Scientist: This site on aminopyrimidine aminohydrolase from Chloroflexota is largely helical, with glutamates lying beside phenylalanines and leucines. How can a nanobody cover the greasy parts while leaving the charges well partnered?

The target sequence is: MSTKEFSDQLKAEAQVIWEAIFSHPFLEAIQHGTLPKSQFSNYLCQDYHYLEGFARSAALLLARAEDPISLRLLSKRILTPVERSFHSHLFELLNLDLEVVEQVQSKPTNLAYVNHMLVTASLGEGIGEGAAALLPCPWTYHELGKRLPKNSRNPNLPEAFREWIDFYDQGFLTESVRAWRELVDTAAITAGPLQLARMRKAFLTSCYYEFLFWEMAWQEEEWPTLNQ

The starting nanobody is: QVQLQESGGGLVQAGGSLRLSCAASGIIDEDAAIAWYRQTPGKQRERIAIIIFRVNKFYVDSVKGRFTISRDDAKNTMYLQMNSLIPEDTAVYYCNLRYEYFRYREDFWGRGTQVTVSS

This is the structural model for those sequences.
């Protein structure tokens, strides 16, 4: 008897990296209001571009899906990513022009993460590898939302930070996580040992990229400046 | 294309309440963001309340706890319940409907309704 889904095993294997994600200094600085607004803005610009790559990766999986449930779930992720309207709301609070945001270049870590998802979605044996690569994004944010203080009404928090915290605290990713876990768990039922290993690698790689995404924002990663 | 019409404004004493309504000419897509703005003379239009993804509500500090934004999908109508009004709430109130898909963004605006709060 097995009462544990494959995605439960993946979460267990990622425990150490997830704790590093949830305890990241960038997230602490948001909650305490000590993060410079420009650094928060730069993170949001990167996340804005990341989500376009996420949606394109989901579209590649949609093109390869063979069942009606997967088609329905994936199509919702392409047209109206949950965070897009929220990003626009926050950009307005931060006085960021969306046209300027759209011109921001993805940093090296962001590009690598998006390329990992695109390649895995395109070249996986089935949709299982890509689904495993895309699952950590909504799942770690969902779990982060559970850890955010519900009663933290720090009067020194910038409005954008409070709204960011309140947005993820509301559990809006519950359905998304259920959907992505279903995609992964269903694919795992018929996966051979090599595909299961690729799914595991894809999931864990994305978990490391989630941590690195916070590091990118915290260390203010840039493309190298070559002297002239 | 989509037409928005506000109603429910008017003159009210400080401490009073008003409920603004905004009727849409068609079905409001679940993906649309729904907001109320206000504008006082000589100032830029300010967004004071927004619903994102049907249920996620955000308010500026000056109205939080006093105003409530809501939507009624069966009637294609959004509302702003305004309680504990103060003279500083005097403004023209506009409803807004915004569609966003990737890089596509389109706003629809109502014509506005005057709210005047007398001391």
């Amino acid at each position: 008897m097995s009462t544990k889904e494959f995605s439960d095993q993946l979460k267990a294997e990622a425990q150490v990296i997830w704790e590093a994600i949830f305890s990241h200094p960038f997230l602490e600085a948001i909650q305490h209001g000590t993060l410079p607004k420009s650094q928060f803005s730069n993170y949001l610009c990167q996340d804005y571009h990341y989500l376009e790559g996420f949606a394109r990766s989901a579209a590649l999986l949609l093109a390869r899906a063979e069942d009606p449930i997967s088609l329905r779930l994936l199509s919702k992720r392409i047209l109206t990513p949950v965070e897009r309207s929220f990003h626009s709301h926050l950009f307005e609070l931060l006085n960021l022009d969306l046209e300027v945001v759209e011109q921001v270049q993805s940093k090296p870590t962001n590009l690598a993460y998006v390329n990992h998802m695109l390649v895995t979605a395109s070249l996986g044996e089935g949709i299982g590898e890509g689904a495993a690569a895309l699952l950590p994004c909504p799942w770690t944010y969902h779990e982060l939302g559970k850890r955010l203080p519900k009663n933290s009404r720090n009067p020194n928090l910038p409005e954008a930070f409070r709204e960011w915290i309140d947005f993820y605290d509301q559990g809006f990713l519950t359905e998304s996580v259920r959907a992505w876990r279903e995609l992964v768990d269903t694919a795992a039922i018929t996966a051979g040992p090599l595909q299961l290993a690729r799914m595991r690698k894809a999931f864990l790689t994305s978990c490391y990229y989630e941590f690195l995404f916070w590091e990118m924002a915290w260390q203010e990663e840039e493309w190298p400046t070559l002297n002239q | 294309q989509v037409q928005l019409q506000e109603s429910g404004g008017g003159l009210v004493q400080a401490g009073g309440s008003l409920r603004l309504s905004c009727a849409a000419s068609g079905i409001i897509d679940e993906d649309a963001a729904i907001a109320w703005y206000r504008q006082t003379p000589g100032k830029q239009r300010e967004r004071i309340a927004i619903i994102i993804f049907r249920v996620n509500k955000f308010y500026v500090d000056s109205v939080k706890g006093r105003f409530t934004i809501s939507r009624d999908d069966a009637k294609n109508t959004m509302y702003l319940q305004m309680n504990s009004l103060i003279p500083e709430d005097t403004a023209v109130y506009y409803c807004n409907l915004r569609y966003e898909y990737f890089r596509y963004r389109e706003d629809f605006w109502g014509r506005g309704t005057q709210v005047t709060v007398s001391s």

Colleague: Its CDR2 residues Ile52, Phe53 and Phe58 cover the patch around target Phe86 and Phe167, while CDR3 arginines pair with target Glu52 and Glu92. Numbering is sequential along each chain, without an antibody scheme. All structures and effects on binding here are computed, not measured.

Scientist: What happens with phenylalanine 58 to tyrosine in CDR2, plus arginine 103 to threonine and arginine 105 to proline in CDR3?

Colleague: The variant is predicted to bind worse. Phe58 originally lies against target Phe86, His89, Glu163 and Phe167, while Arg103 and Arg105 form salt bridges with target Glu52 and Glu92, respectively. No reliable new arrangement emerges, so lost charge pairing is only a plausible cause.

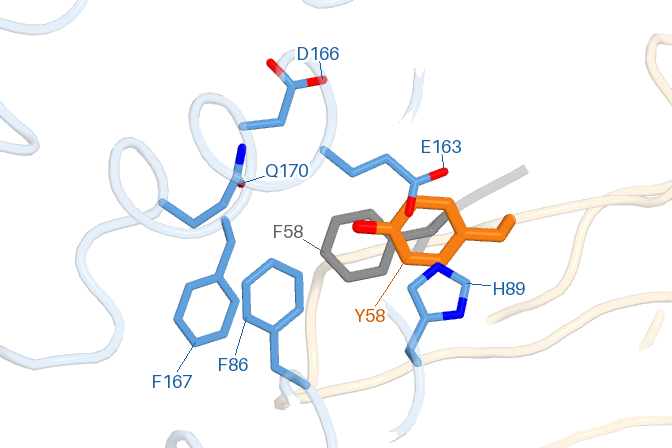
Phenylalanine 58 to tyrosine, with the old side chain gray, the new one orange, and target residues including Phe86, His89 and Phe167 blue. Each close-up shows one of several predicted models, with close polar atoms joined by dashes; the description keeps to bonds found in a majority of the models.

Scientist: And phenylalanine 58 to arginine, with tyrosine 101 to histidine in CDR3?

Colleague: Computed binding goes down, and the nanobody's placement is uncertain. Arginine puts a charge where a ring meets the target's aromatic patch, and histidine may replace Tyr101 poorly against target Leu79.

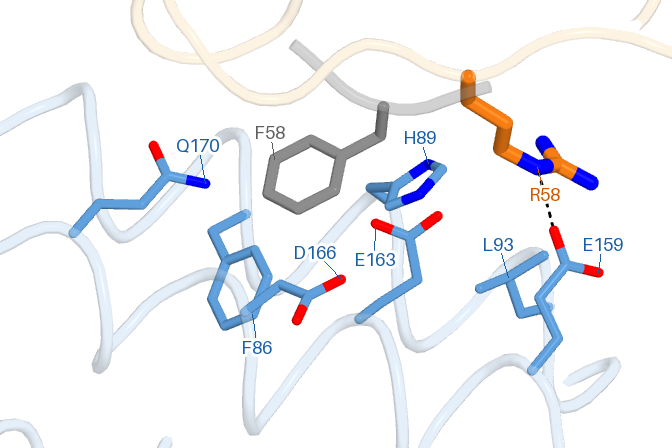
Phenylalanine 58 to arginine, near target Phe86, His89 and Glu163.

Scientist: What about asparagine 56 to lysine in CDR2, with arginine 105 to lysine?

Colleague: That pair is expected to hurt. In the parent sequence, Asn56 rests against target Phe167 and Arg105 pairs with target Glu92. Lysine keeps arginine's charge but offers different hydrogen-bond geometry. That might matter, though the new contacts cannot be trusted.

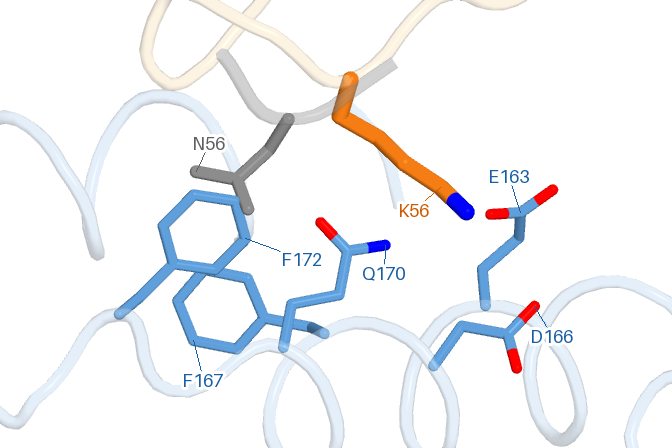
Asparagine 56 to lysine, beside target Asp166, Phe167 and Gln170.

Scientist: Suppose we take tyrosine 59 to phenylalanine in CDR2 and arginine 98 to aspartate in CDR3?

Colleague: The modelled interface deteriorates, leaving no dependable geometry. Tyr59 only grazes target Glu159 and Glu163, whereas Arg98 forms a salt bridge with target Glu92. Repulsion between the new aspartate and that glutamate is a reasonable suspect, although neither edit appears alone.

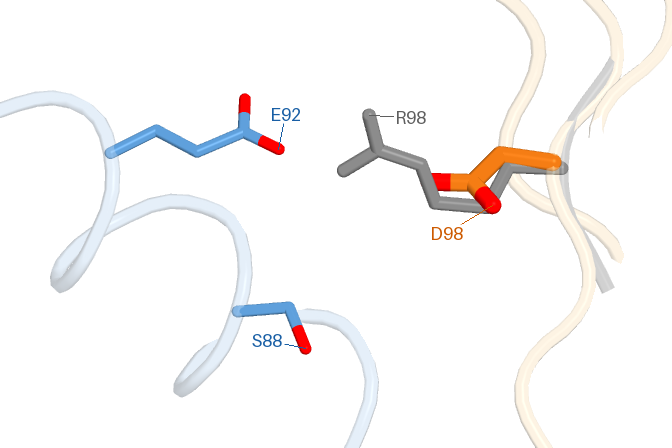
Arginine 98 to aspartate, overlaid on the earlier design's pose, with target Ser88 and Glu92.

Scientist: How about phenylalanine 58 to glutamate, arginine 103 to histidine and arginine 105 to leucine?

Colleague: The modelled interaction gets weaker. The edits remove positive partners for target Glu52 and Glu92 and introduce an acid near target Glu163. That suggests a charge mismatch, but the complex is too uncertain to show it.

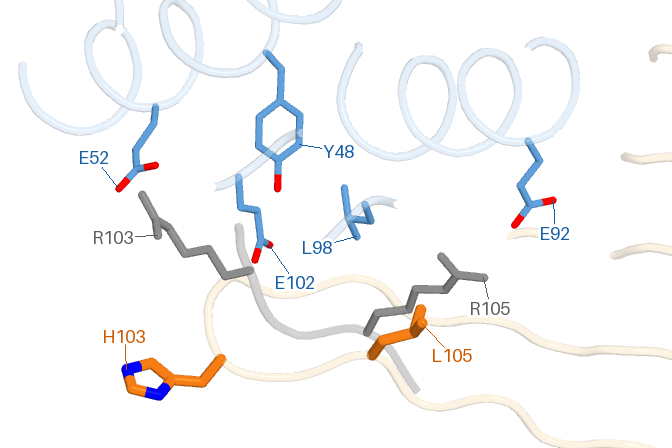
Arginine 103 to histidine and arginine 105 to leucine, overlaid on the earlier design's pose, with target Glu52, Glu92 and Glu102.

Scientist: What of asparagine 56 to glutamine, phenylalanine 58 to leucine and, in CDR3, phenylalanine 102 to tyrosine?

Colleague: This variant is predicted to bind worse, with its position unresolved. Leucine may cover the aromatic patch less fully, glutamine lengthens a side chain beside target Phe167, and tyrosine adds a hydroxyl where Phe102 meets the nonpolar target residues Ala55 and Ile78.

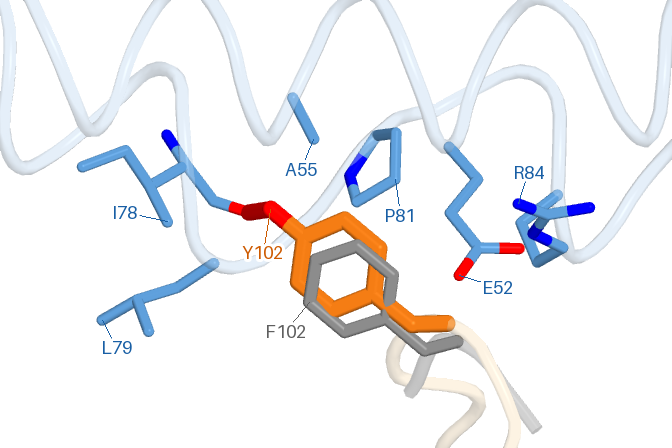
Phenylalanine 102 to tyrosine, near target Ala55, Ile78 and Leu79.

Scientist: And phenylalanine 53 to tyrosine, with glutamate 100 to glutamine in CDR3?

Colleague: Computed binding goes down. Phe53 originally contacts target Val82, Glu83 and Phe167, and Glu100 hydrogen-bonds to target Ser88. The replacements could in principle do similar jobs, and without a credible new structure the contacts do not explain the result.

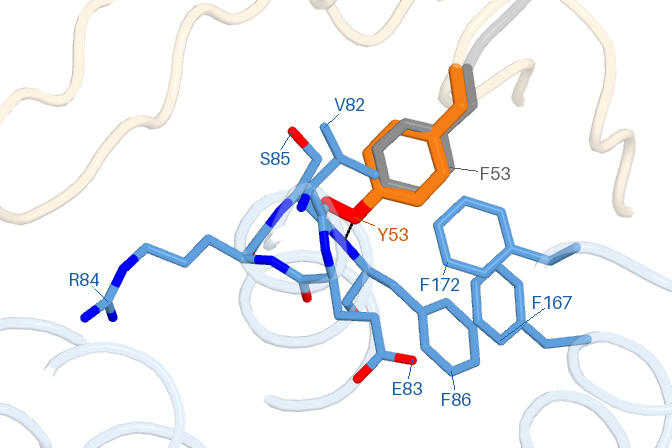
Phenylalanine 53 to tyrosine, with target Val82, Glu83 and Phe167.

Scientist: What follows from isoleucine 52 to leucine and tyrosine 101 to asparagine?

Colleague: Together they are expected to hurt. Ile52 sits against target Ser85, Phe86 and His89, and Tyr101 against target Leu79. Altered branching and a missing ring might loosen the fit, though no trustworthy placement shows how.

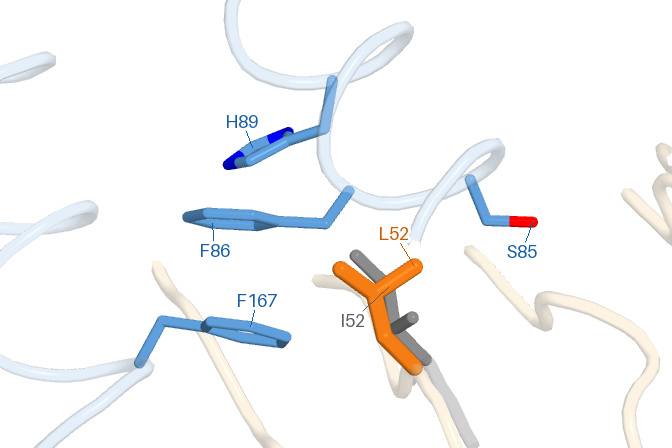
Isoleucine 52 to leucine, beside target Ser85, Phe86 and His89.

Scientist: What about aspartate 31 to asparagine in CDR1, with tyrosine 101 to phenylalanine?

Colleague: The modelled interface improves, and this variant becomes the parent sequence. Asp31 rests against target Thr80, whereas Asn31 only brushes Leu79, Thr80 and Ser85. Phe101 trades the contact with target Leu79 for a glancing one with Ile78, and binder Asn56 gains contact with target Gln170. These changes hardly explain the gain, though shedding a negative charge near an acidic surface might contribute.

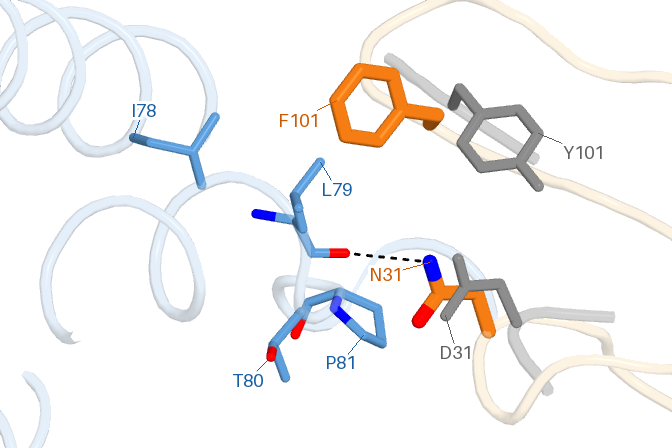
Aspartate 31 to asparagine and tyrosine 101 to phenylalanine, with target Ile78, Leu79 and Thr80.

Scientist: From there, how do tyrosine 99 to phenylalanine and glutamate 100 to aspartate fare in CDR3?

Colleague: The modelled interaction gets weaker, and the arrangement becomes uncertain. In the parent sequence, Glu100 lies against target Arg84 and hydrogen-bonds to Ser88, while Tyr99 has no consistent target contact. The loop's shape may change, but the contacts cannot assign blame.

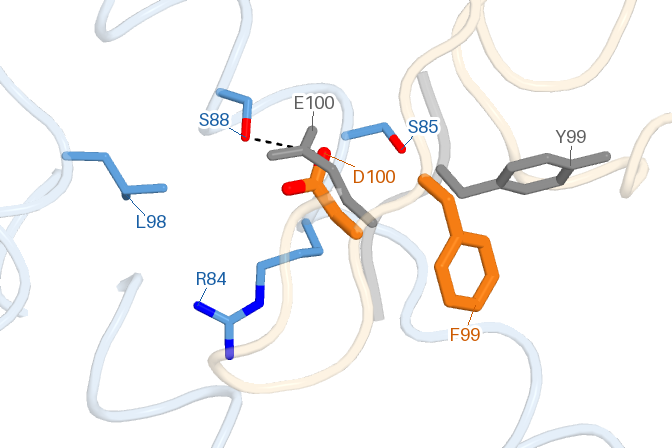
Glutamate 100 to aspartate and tyrosine 99 to phenylalanine, near target Arg84, Ser85 and Ser88.

Scientist: And asparagine 56 to isoleucine and lysine 57 to threonine in CDR2, with glutamate 100 to aspartate?

Colleague: Computed binding goes up, so all three carry forward. Ile56 keeps contact with target Phe167 and Gln170 but gives up the hydrogen bond to Gln170. Thr57 lightly touches that glutamine, where Lys57 has no steady partner. Asp100 retains the contacts with target Arg84 and Ser88 and adds a backbone-to-backbone hydrogen bond with Arg84.

Elsewhere, binder Asn31 gains a hydrogen bond to target Glu83, Ile52 exchanges target His89 for Phe167, and Phe102 leaves target Ala55. A nonpolar residue at 56 plausibly suits the neighbouring ring. Since Asp100 also appears in the preceding variant, it does not guarantee a gain.

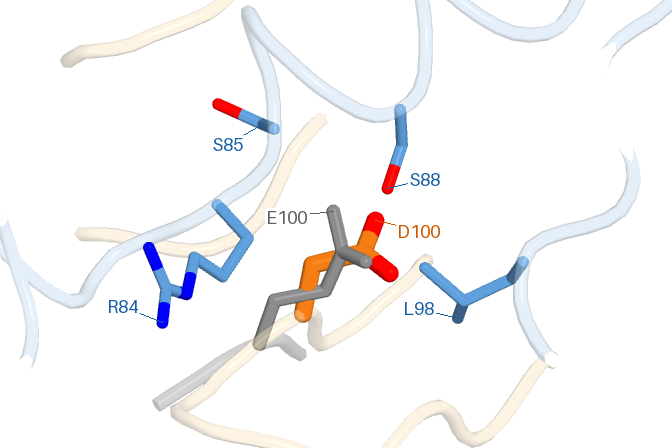
Glutamate 100 to aspartate, beside target Arg84, Ser85 and Ser88.

Scientist: What happens with isoleucine 52 to leucine and phenylalanine 101 to tyrosine?

Colleague: The variant is predicted to bind worse. Leu52 keeps target Ser85 and Phe86 but loses Phe167. Phe101 meets target Leu79 and Val82, whereas Tyr101 finds no stable contact, and binder Phe53 loses target Glu83. Both variants containing Leu52 fall behind, hinting that isoleucine's shape fits better, though the added hydroxyl may also suit the nonpolar surroundings poorly.

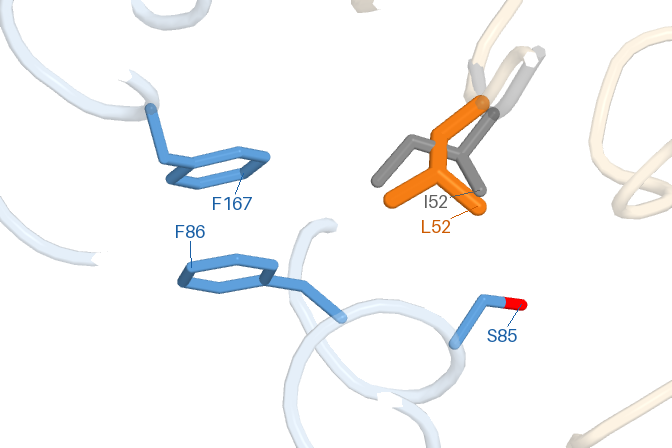
Isoleucine 52 to leucine, with target Ser85, Phe86 and Phe167.

Scientist: How about alanine 33 to serine in CDR1 and isoleucine 50 to leucine in CDR2?

Colleague: The modelled interface improves greatly, and both edits join the parent sequence. Ala33 merely skims target Ser85, and Ile50 target His89. Now Ser33 hydrogen-bonds to that histidine and Leu50 settles against it, while framework Arg47 lets go of it. Binder Arg98 gains hydrogen bonds to target Ser88 and His89, and the Thr57 backbone gains one to target Gln170. Histidine's ring accepts both polar and nonpolar partners, which may explain why the pair suits it.

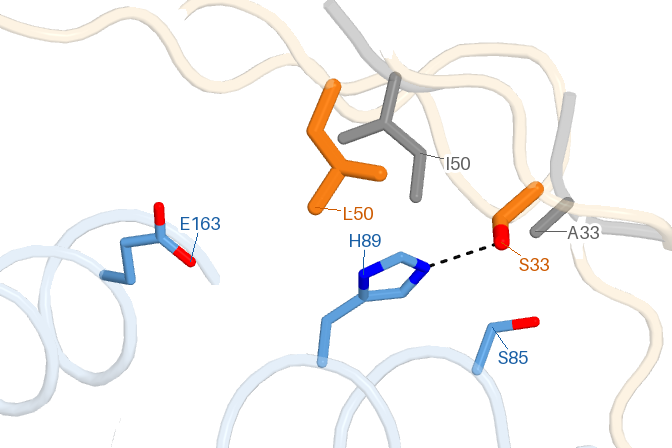
Alanine 33 to serine and isoleucine 50 to leucine, near target Ser85, His89 and Glu163.

Scientist: And aspartate 100 to glutamate, with phenylalanine 102 to leucine?

Colleague: Computed binding goes down sharply. Glu100 keeps target Arg84 and the hydrogen bond to Ser88, but loses the close fit against Ser85 and Ser88. Phe102 touches target Val82, and its backbone hydrogen-bonds to target Tyr48, Val82 and Arg84. Leu102 retains only the Arg84 bond.

Binder Asn31 loses its hydrogen bond to target Glu83, Phe53 shifts from Glu83 to Val82, and Phe101 loses Val82, although Ile56 gains target Phe172. The original side chains may hold CDR3 in a shape that lets its backbone engage.

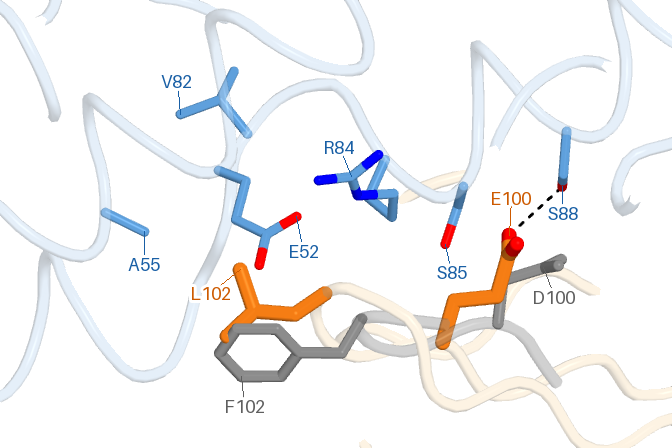
Aspartate 100 to glutamate and phenylalanine 102 to leucine, with target Val82, Arg84 and Ser88.

Scientist: Which design comes out best overall?

Colleague: The one carrying Asn31, Ser33, Leu50, Ile56, Thr57, Asp100 and Phe101. It is predicted to bind far better than the start, with a confidently modelled interface.

Its sequence is: QVQLQESGGGLVQAGGSLRLSCAASGIIDENASIAWYRQTPGKQRERIALIIFRVITFYVDSVKGRFTISRDDAKNTMYLQMNSLIPEDTAVYYCNLRYDFFRYREDFWGRGTQVTVSS

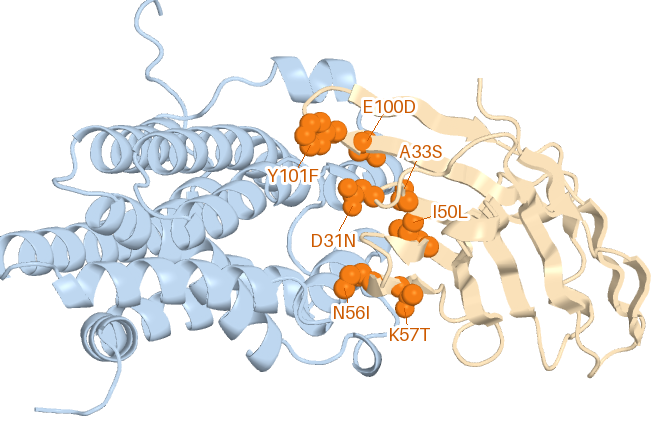
The whole final complex, with the target pale blue, the binder pale orange and side chains that differ from the start as orange spheres.

Scientist: So what does this target want from a binder?

Colleague: The predictions favor a nonpolar CDR2 face, with Ile52, Phe53, Ile56 and Phe58 around target Phe167. At target His89, they favor a small hydrogen-bonding residue at 33 together with leucine at 50, and at target Glu83, a neutral amide at 31. Binder arginines answer the target's acids: Arg47 pairs with Glu163, Arg98 with Glu92, and Arg103 with Glu52 and Glu102, while Arg105 hydrogen-bonds to Ser88. In CDR3, short Asp100 followed by Phe101 and Phe102 fits the target stretch from Leu79 to Ser88.

The predictions disfavor replacing the CDR3 arginines or the phenylalanines at 53, 58 and 102, putting leucine at 52, or making 101 more polar. Because every variant combines edits, these preferences are firmer for the combinations than for any single position.